Binding a mixed polar and nonpolar surface on an alkylhydroperoxidase family enzyme

A surface that mixes hydrocarbon with charged groups poses a problem for any partner: covering the nonpolar atoms is favorable, but it can strip water from nearby charges, which then need compensation. A 63-residue helical minibinder faced such a site on its target, an alkylhydroperoxidase family enzyme from Bacillota. All structures and outcomes here were computed, and no affinity measurement supports them.

Target sequence: MAYISQIEYEKASDEVKHQIDRQISENGRITNMKLTLLHSLPSYHALMEWYPLEKTIEQFLGERAVNFFCYAISTENDCLICSVFFRKILKDLNIDFNTFQFTEEEDILIRYGRAIVNDANHVPEEVFDELKKHWNEEQIVAITAFATIMIATNLINKILQVDLDDYLKAYTKD

Starting binder: SRTYTEEELEEMRPIAERVLEETGAKEDAKELRALMESDESPTEKYRQAEAIANRASKKALRR

Modelled complex:
């Protein structure tokens, strides 16, 4: 049993109902994490900045690289529900986890994401040197900000022990 | 700390199994099967299954 109940639509305030409706309209569903966050609208809105940050970096990284970055961060942080979420996305992008190979940019992002999670105080200088070969300062700041909100997402799910979403349970069965 | 029911464990089991299958983690899959057959509580089985799946997921990215 998760530590925090999920919001029940029929009992929710009008603004919370609006946010639920928006999530379903935009994403086809609302996740357990979001129904947990909606106990606090400011908390929900803070974590929803993940989406515009994701769109920003996707414009120059591409969809596949962003999802590998998220997967690397989530696995390093031992967040199974997060890593399963991104694993499904990568499988839908036709990634065979037994045979795939990273691009040079993906390898750099994976190493960066892992370094941040492992010890943000000591990210190796050579990782920054590699980042600067591929991206300008605005892009590196955006990548970094996105990584920190991905970590915050991992931590919310882990700390509150949010359950895996039903559609991801269905995915694991077929 | 949180406890898990038998029902919650049976929901986690296919998640862990799928991760292990997709990553080709055969030795981890053997460990998961042994865990499920053990006398451990549902809570302990859940926690160990999650740890096995997380470990396999990390290894998949080191190719």
């Amino acid at each position: 049993m998760a530590y925090i109940s999920q919001i029940e639509y029929e009992k929710a305030s009008d603004e919370v109902k609006h946010q639920i409706d928006r999530q379903i309209s935009e994403n086809g569903r609302i996740t357990n994490m979001k129904l947990t966050l909606l106990h606090s609208l400011p908390s929900y809105h803070a974590l929803m900045e993940w989406y515009p940050l994701e769109k920003t970096i996707e414009q120059f990284l591409g969809e596949r690289a962003v999802n590998f970055f998220c997967y690397a961060i989530s696995t390093e942080n031992d967040c199974l529900i997060c890593s399963v979420f991104f694993r499904k996305i990568l499988k839908d992008l036709n990634i065979d986890f037994n045979t795939f190979q990273f691009t040079e940019e993906e390898d750099i992002l994976i190493r960066y994401g892992r370094a941040i999670v492992n010890d943000a105080n000591h990210v190796p200088e050579e990782v920054f040197d590699e980042l600067k070969k591929h991206w300008n300062e605005e892009q590196i700041v955006a990548i970094t900000a996105f990584a920190t909100i991905m970590i915050a997402t991992n931590l919310i799910n882990k700390i509150l022990q949010v359950d895996l979403d039903d559609y991801l349970k269905a995915y694991t069965k077929d | 700390s949180r406890t898990y029911t038998e029902e919650e464990l049976e929901e986690m089991r296919p998640i862990a199994e799928r991760v292990l299958e997709e990553t080709g983690a055969k030795e981890d899959a053997k460990e998961l099967r042994a865990l499920m057959e053990s006398d451990e509580s549902p809570t302990e089985k859940y926690r160990q299954a999650e740890a096995i799946a997380n470990r396999a997921s990390k290894k998949a990215l080191r190719r």

Each variant was made from the incumbent, the best design up to that point, and its mutations were discarded unless it took that place. Mutated residues always belong to the binder, and residues numbered above 63 always belong to the target.

1. E11K, I15K and R18L altered the binder's first helix, where Glu11 paired with target Lys169, Ile15 touched Leu164 and Thr172, and Arg18 hydrogen-bonded to the backbone of Tyr171 and Thr172. The variant came out far behind in the prediction, with no reliable binding geometry. Charge reversal, charge burial and lost hydrogen bonds could each have contributed.

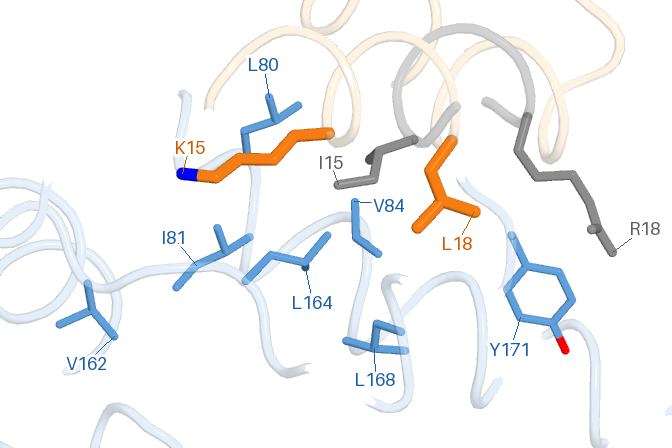
R18L and I15K near target Leu80, Leu164 and Tyr171, with old side chains gray, new ones orange and target residues blue. In every panel, a dashed line is a polar contact in that particular model; the text goes by what most predictions agree on, which may be fewer bonds.

2. A53E replaced a third-helix alanine that rested against target Leu80. It was far inferior by the score, and no dependable complex emerged. A larger, charged group probably fitted poorly against the leucine.

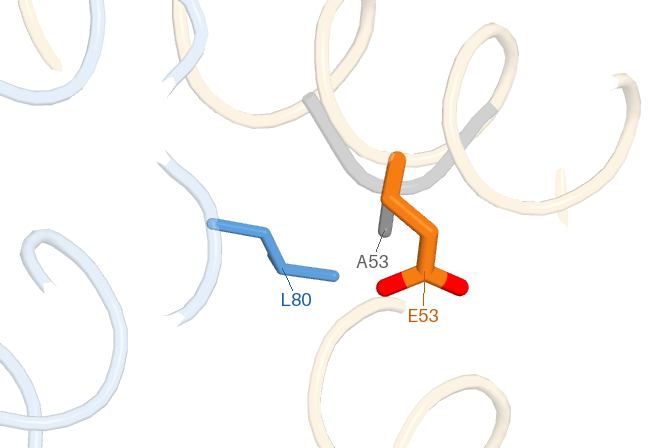
A53E overlaid on the earlier pose, beside target Leu80.

3. E22V changed a first-helix glutamate that formed salt bridges with target Arg87 and Lys91 and a hydrogen bond with Tyr171. The prediction put it far behind and left its placement uncertain, plausibly because valine could supply none of those bonds.

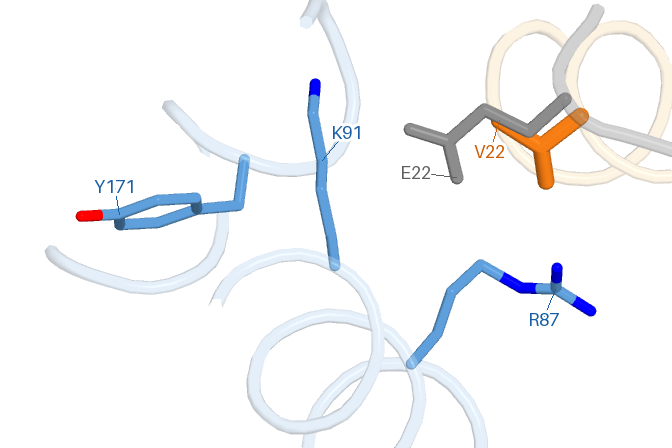
E22V with target Arg87, Lys91 and Tyr171.

4. E22N exchanged the same salt-bridging glutamate for a shorter, neutral amide. This variant was far inferior by the score and lacked a convincing bound arrangement. Polarity alone appeared insufficient.

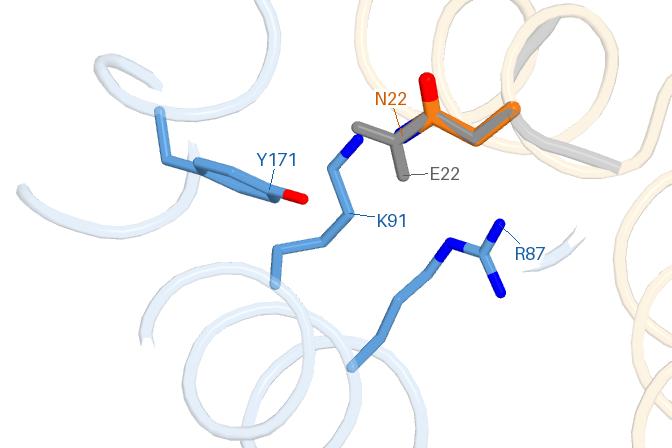
E22N overlaid on the earlier pose, with target Arg87, Lys91 and Tyr171.

5. E22M offered the glutamate's three partners a long, flexible side chain. It came out far behind in the prediction, again without a trustworthy complex. Reach apparently could not substitute for the carboxylate.

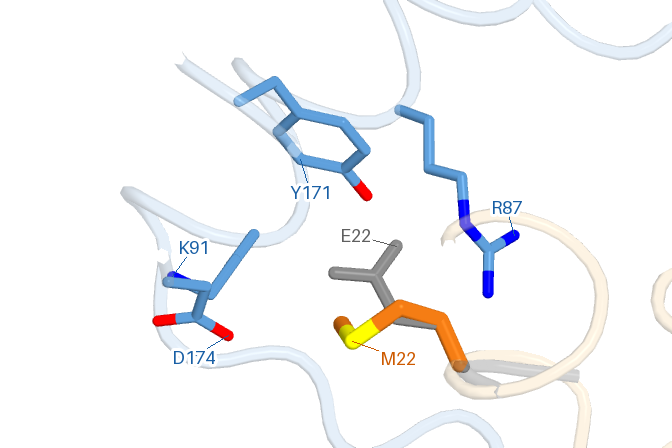
E22M with target Arg87, Lys91, Tyr171 and Asp174.

6. V19T, N54D and K58A came together. Val19 had grazed target Val84 and Arg87, Asn54 had touched Asp78, and Lys58 had paired with Asp78 while lying against Thr75 and Glu76. By the score the variant was far inferior, and its position was unresolved. Adding an acid and removing a base near target carboxylates may have caused repulsion, although no mutation was isolated.

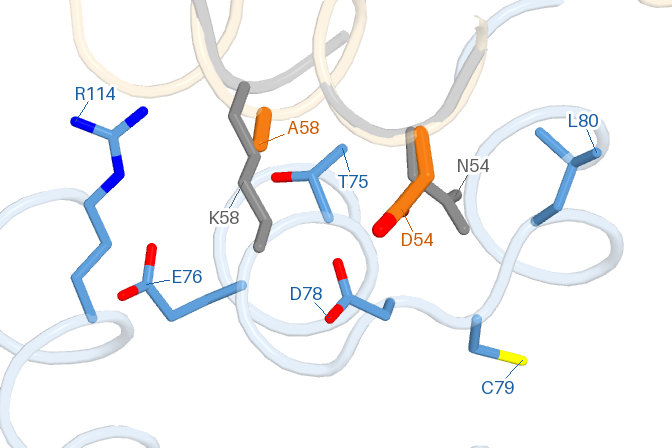
N54D and K58A overlaid on the earlier pose, near target Thr75, Glu76 and Asp78.

7. S1M and R2M were combined with E22N. Binder Ser1 had brushed target Tyr3, while binder Arg2 had paired with Asp163 and bonded to the backbone of target Met1 and Gln161; Glu22 had bridged Arg87 and Lys91. The combination fell far behind in the prediction and could not be docked with confidence. E22N alone had done likewise, so the methionines' effect remained unknown.

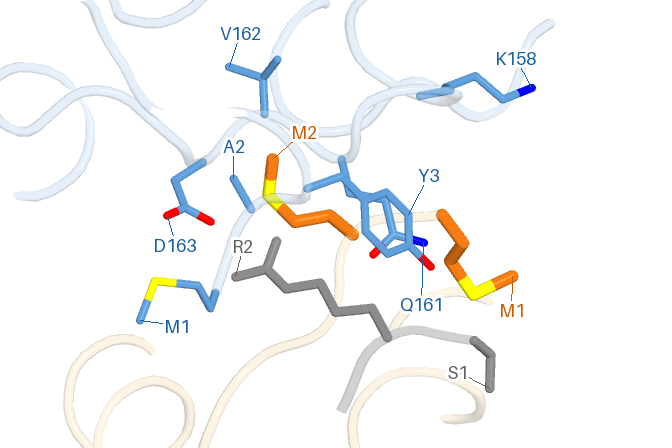
R2M and S1M overlaid on the earlier pose, near target Met1, Tyr3, Gln161 and Asp163.

8. S1Q, R2E and L61E changed the same two terminal residues and a third-helix leucine nestled among target Tyr71, Ala72, Phe102 and Arg114. The result was far inferior by the score, with no credible complex. Repulsion from Asp163 and a charge in a largely nonpolar pocket were both possible causes.

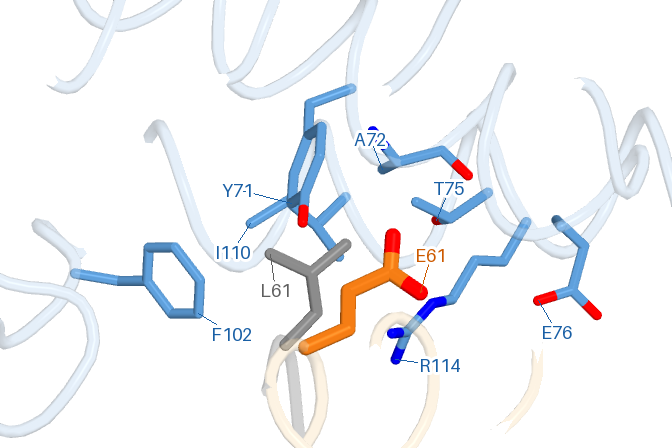
L61E overlaid on the earlier pose, among target Tyr71, Ala72, Phe102 and Arg114.

9. R62L replaced an arginine in the binder's tail that paired with target Glu76 but lay against the like-charged Arg114. It came out about level in the prediction and was not kept. Leucine still touched Arg114, and relief of repulsion perhaps offset the lost salt bridge.

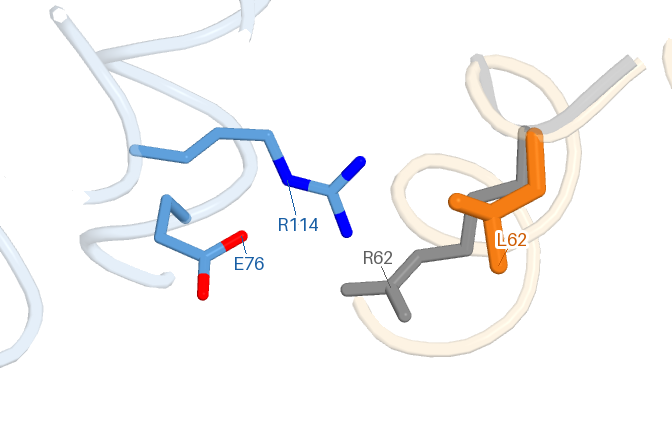
R62L with target Glu76 and Arg114.

10. S1L, P14Q and L61Q altered two light contacts, with target Tyr3 and Thr172 respectively, and the leucine in the pocket by Phe102. The variant proved far inferior by the score and had no well-defined placement. As in variant 8, a polar group at position 61 was a suspect, but the accompanying mutations prevented a firm assignment.

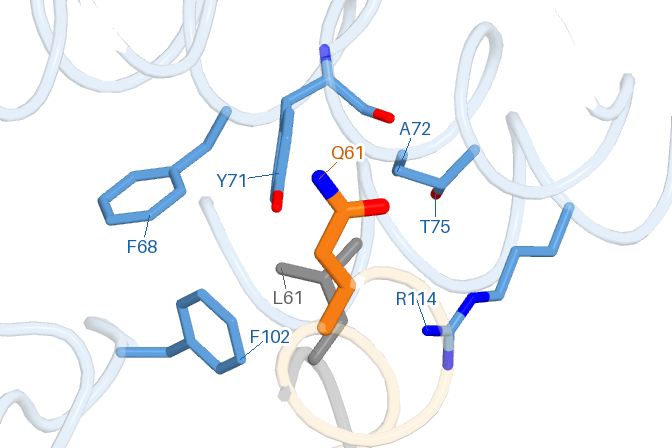
L61Q overlaid on the earlier pose, among target Phe68, Tyr71, Ala72 and Phe102.

11. E8K reversed a first-helix charge that sat near target Asp163 and bonded to the backbone of target Met1. It came out behind in the prediction. Lys8 paired with Asp163 and binder Tyr4 gained contacts, but binder Arg2 lost its hold on target Met1 and its packing against target Tyr3. The rearrangement may have cost more than the new salt bridge returned.

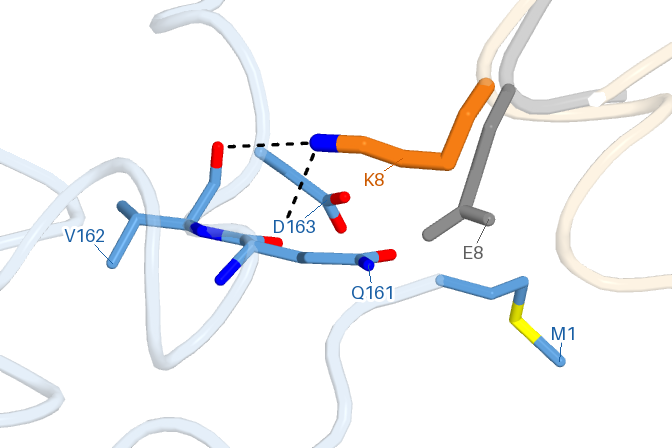
E8K near target Met1, Gln161, Val162 and Asp163, with the old binder overlaid on the new pose.

12. P14A, R18K and R62W were made together. Pro14 had skimmed target Thr172, Arg18 had bonded to the backbone of Tyr171 and Thr172, and Arg62 had met Glu76 and Arg114. Superior by the score, this variant became the incumbent. Ala14 settled against Thr172 and Trp62 against Arg114, while Lys18 reached the backbone of Asp174 despite lying near Lys91. Alanine may also have steadied the helix, but this comparison could not divide the credit.

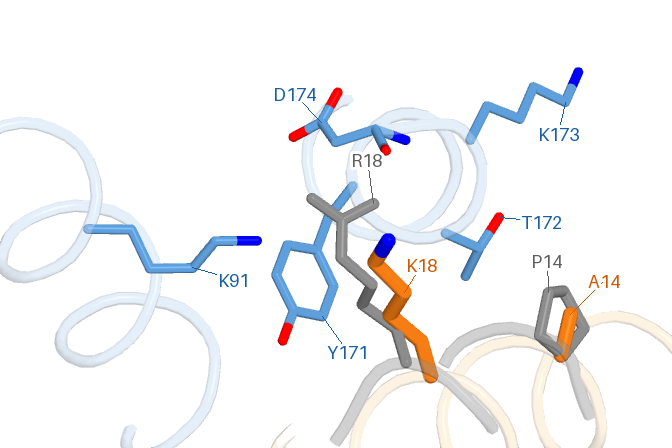
R18K and P14A near target Lys91, Tyr171, Thr172 and Asp174.

13. K58W put an indole in place of the lysine that paired with target Asp78 and touched Thr75 and Glu76. The prediction placed it far behind, without a reliable complex. A bulky neutral ring probably suited this acidic patch poorly.

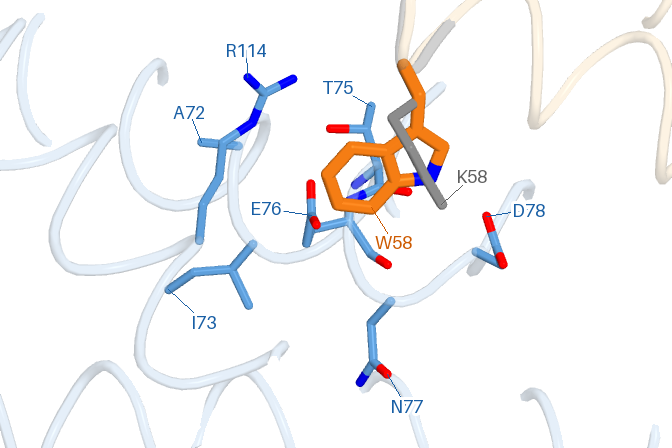
K58W overlaid on the earlier pose, near target Thr75, Glu76 and Asp78.

14. K18Q neutralized the lysine lying along target Tyr171, Thr172 and Asp174. It was far inferior by the score. Glutamine engaged only Tyr171, through packing and a backbone hydrogen bond, and binder Glu22 no longer rested on that tyrosine. Shorter reach and loss of charge near the target's acidic end may both have mattered.

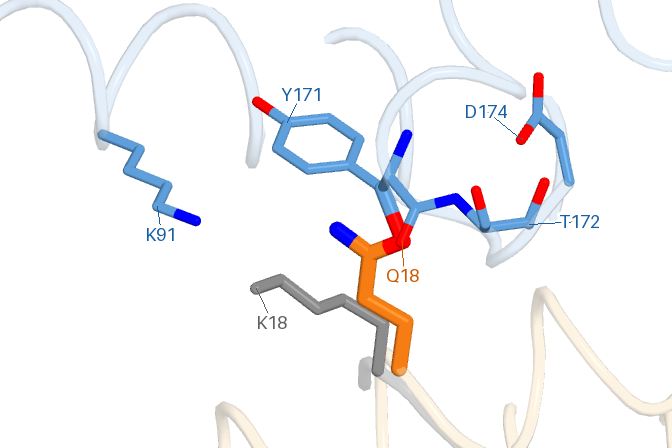
K18Q with target Lys91, Tyr171, Thr172 and Asp174.

15. S57E lengthened a third-helix serine that scarcely reached target Tyr71 and Thr75. It came out ahead in the prediction and was carried forward. Glu57 formed a salt bridge with Arg87 and hydrogen bonds with Tyr71 and Ser83, while binder Ile15 gained contact with Leu80, and binder Leu61 with Phe68. The glutamate seemed to span a gap to partners able to compensate its charge.

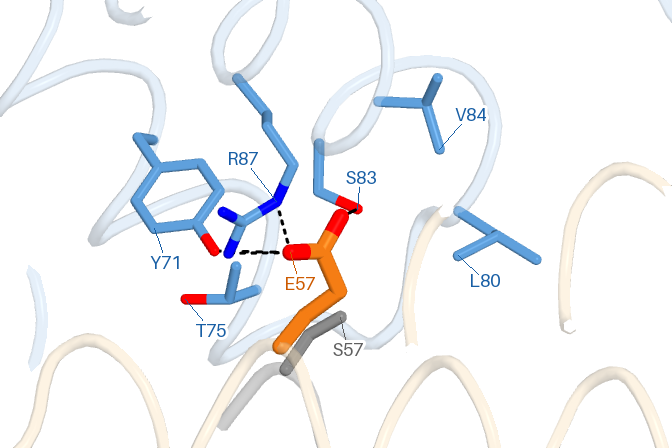
S57E with target Tyr71, Thr75, Ser83 and Arg87.

16. I15L moved the branch point of a side chain touching target Leu80, Leu168 and Thr172. The variant was superior by the score and replaced the incumbent. Leu15 gave up Leu168 but added Val84, Leu164 and Tyr171. A better fit to this nonpolar patch probably outweighed losses elsewhere, including the hydrogen bond from binder Glu57 to Ser83.

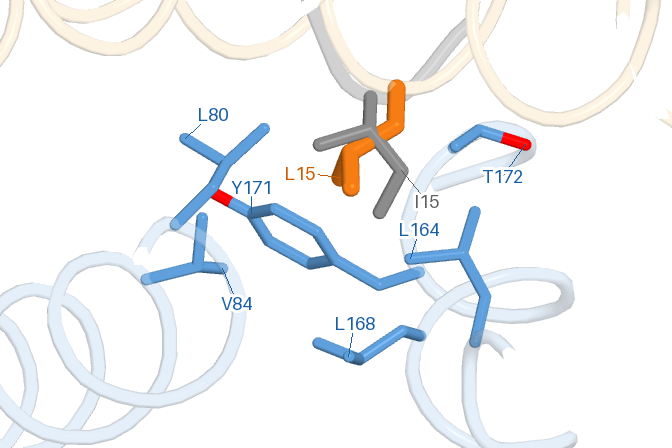
I15L among target Leu80, Val84, Leu164, Leu168, Tyr171 and Thr172.

17. E22K reversed the charge that engaged target Arg87, Lys91 and Tyr171. In the prediction it came out far behind. Lys22 found no lasting partner, and binder Lys18 and Thr23 also lost contacts, consistent with repulsion by the target's two basic residues.

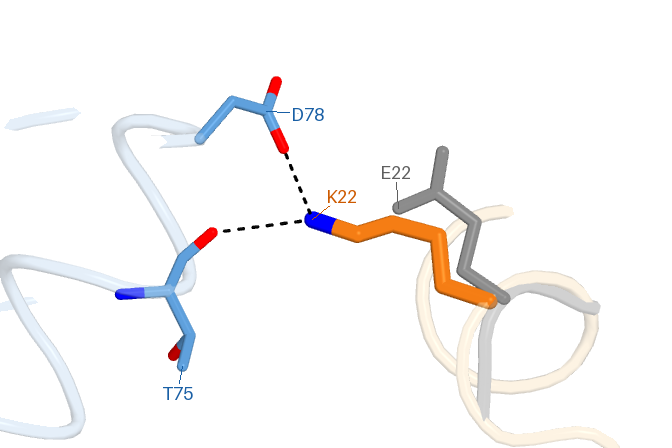
E22K with target Thr75 and Asp78, the old binder overlaid on the new pose.

18. K18R restored arginine where lysine touched target Tyr171 and Thr172 and bonded to the backbone of Asp174. The reversion was inferior by the score. Arginine engaged only Tyr171, suggesting that lysine's shape mattered beyond its charge and that R18K had contributed in variant 12.

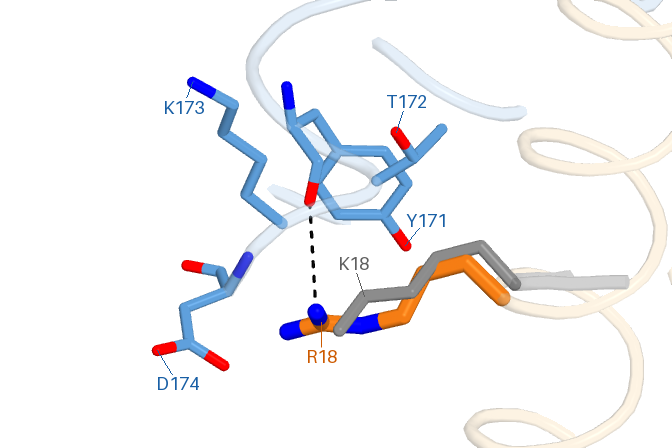
K18R with target Tyr171, Thr172, Lys173 and Asp174.

19. E22W substituted a large aromatic ring for the glutamate held by target Arg87, Lys91 and Tyr171. It came out behind in the prediction. Trp22 lay against Val84, Arg87 and Tyr171, but both salt bridges were gone. Packing may have partly compensated, since the setback was milder than for other replacements here, although most of those were made in the starting binder.

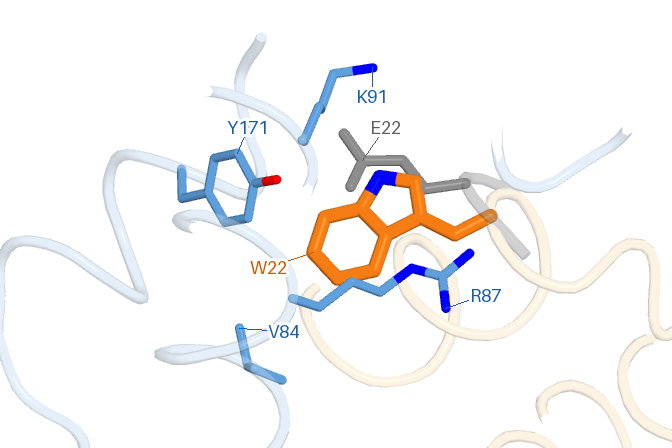
E22W with target Val84, Arg87, Lys91 and Tyr171.

The best design was variant 16, which carried P14A, I15L, R18K, S57E and R62W. It was far superior to the starting binder by the score, and its interface was predicted with confidence.

Final binder: SRTYTEEELEEMRALAEKVLEETGAKEDAKELRALMESDESPTEKYRQAEAIANRAEKKALWR

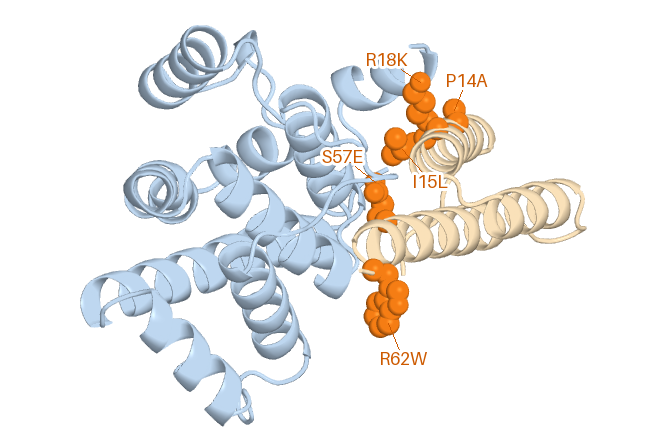
The final complex, with the target pale blue, the binder pale orange and side chains that differ from the start as orange spheres.

The predictions favored close nonpolar packing flanked by matched charges. Binder position 15 did better with leucine than isoleucine against target Leu80, Val84 and Leu164, and binder Met12 and the small Ala53 also covered Leu80. Glutamate was preferred at binder positions 22 and 57, both pairing with target Arg87 and the former also with Lys91. Lysine was preferred at position 18, reaching the backbone of Asp174, and at 58, pairing with Asp78. Binder Arg2 and Glu11 supplied further salt bridges and Leu61 filled the aromatic pocket, although these three were changed only in combinations. Position 62 appeared tolerant.

The predictions disfavored neutralizing or reversing Glu22, placing glutamate at 53 or tryptophan at 58, and exchanging Lys18 for glutamine or even arginine. Less certainly, they disfavored polar side chains at 15 and 61. A new salt bridge was no guarantee of predicted improvement, as position 8 showed, where it came with the loss of neighboring contacts.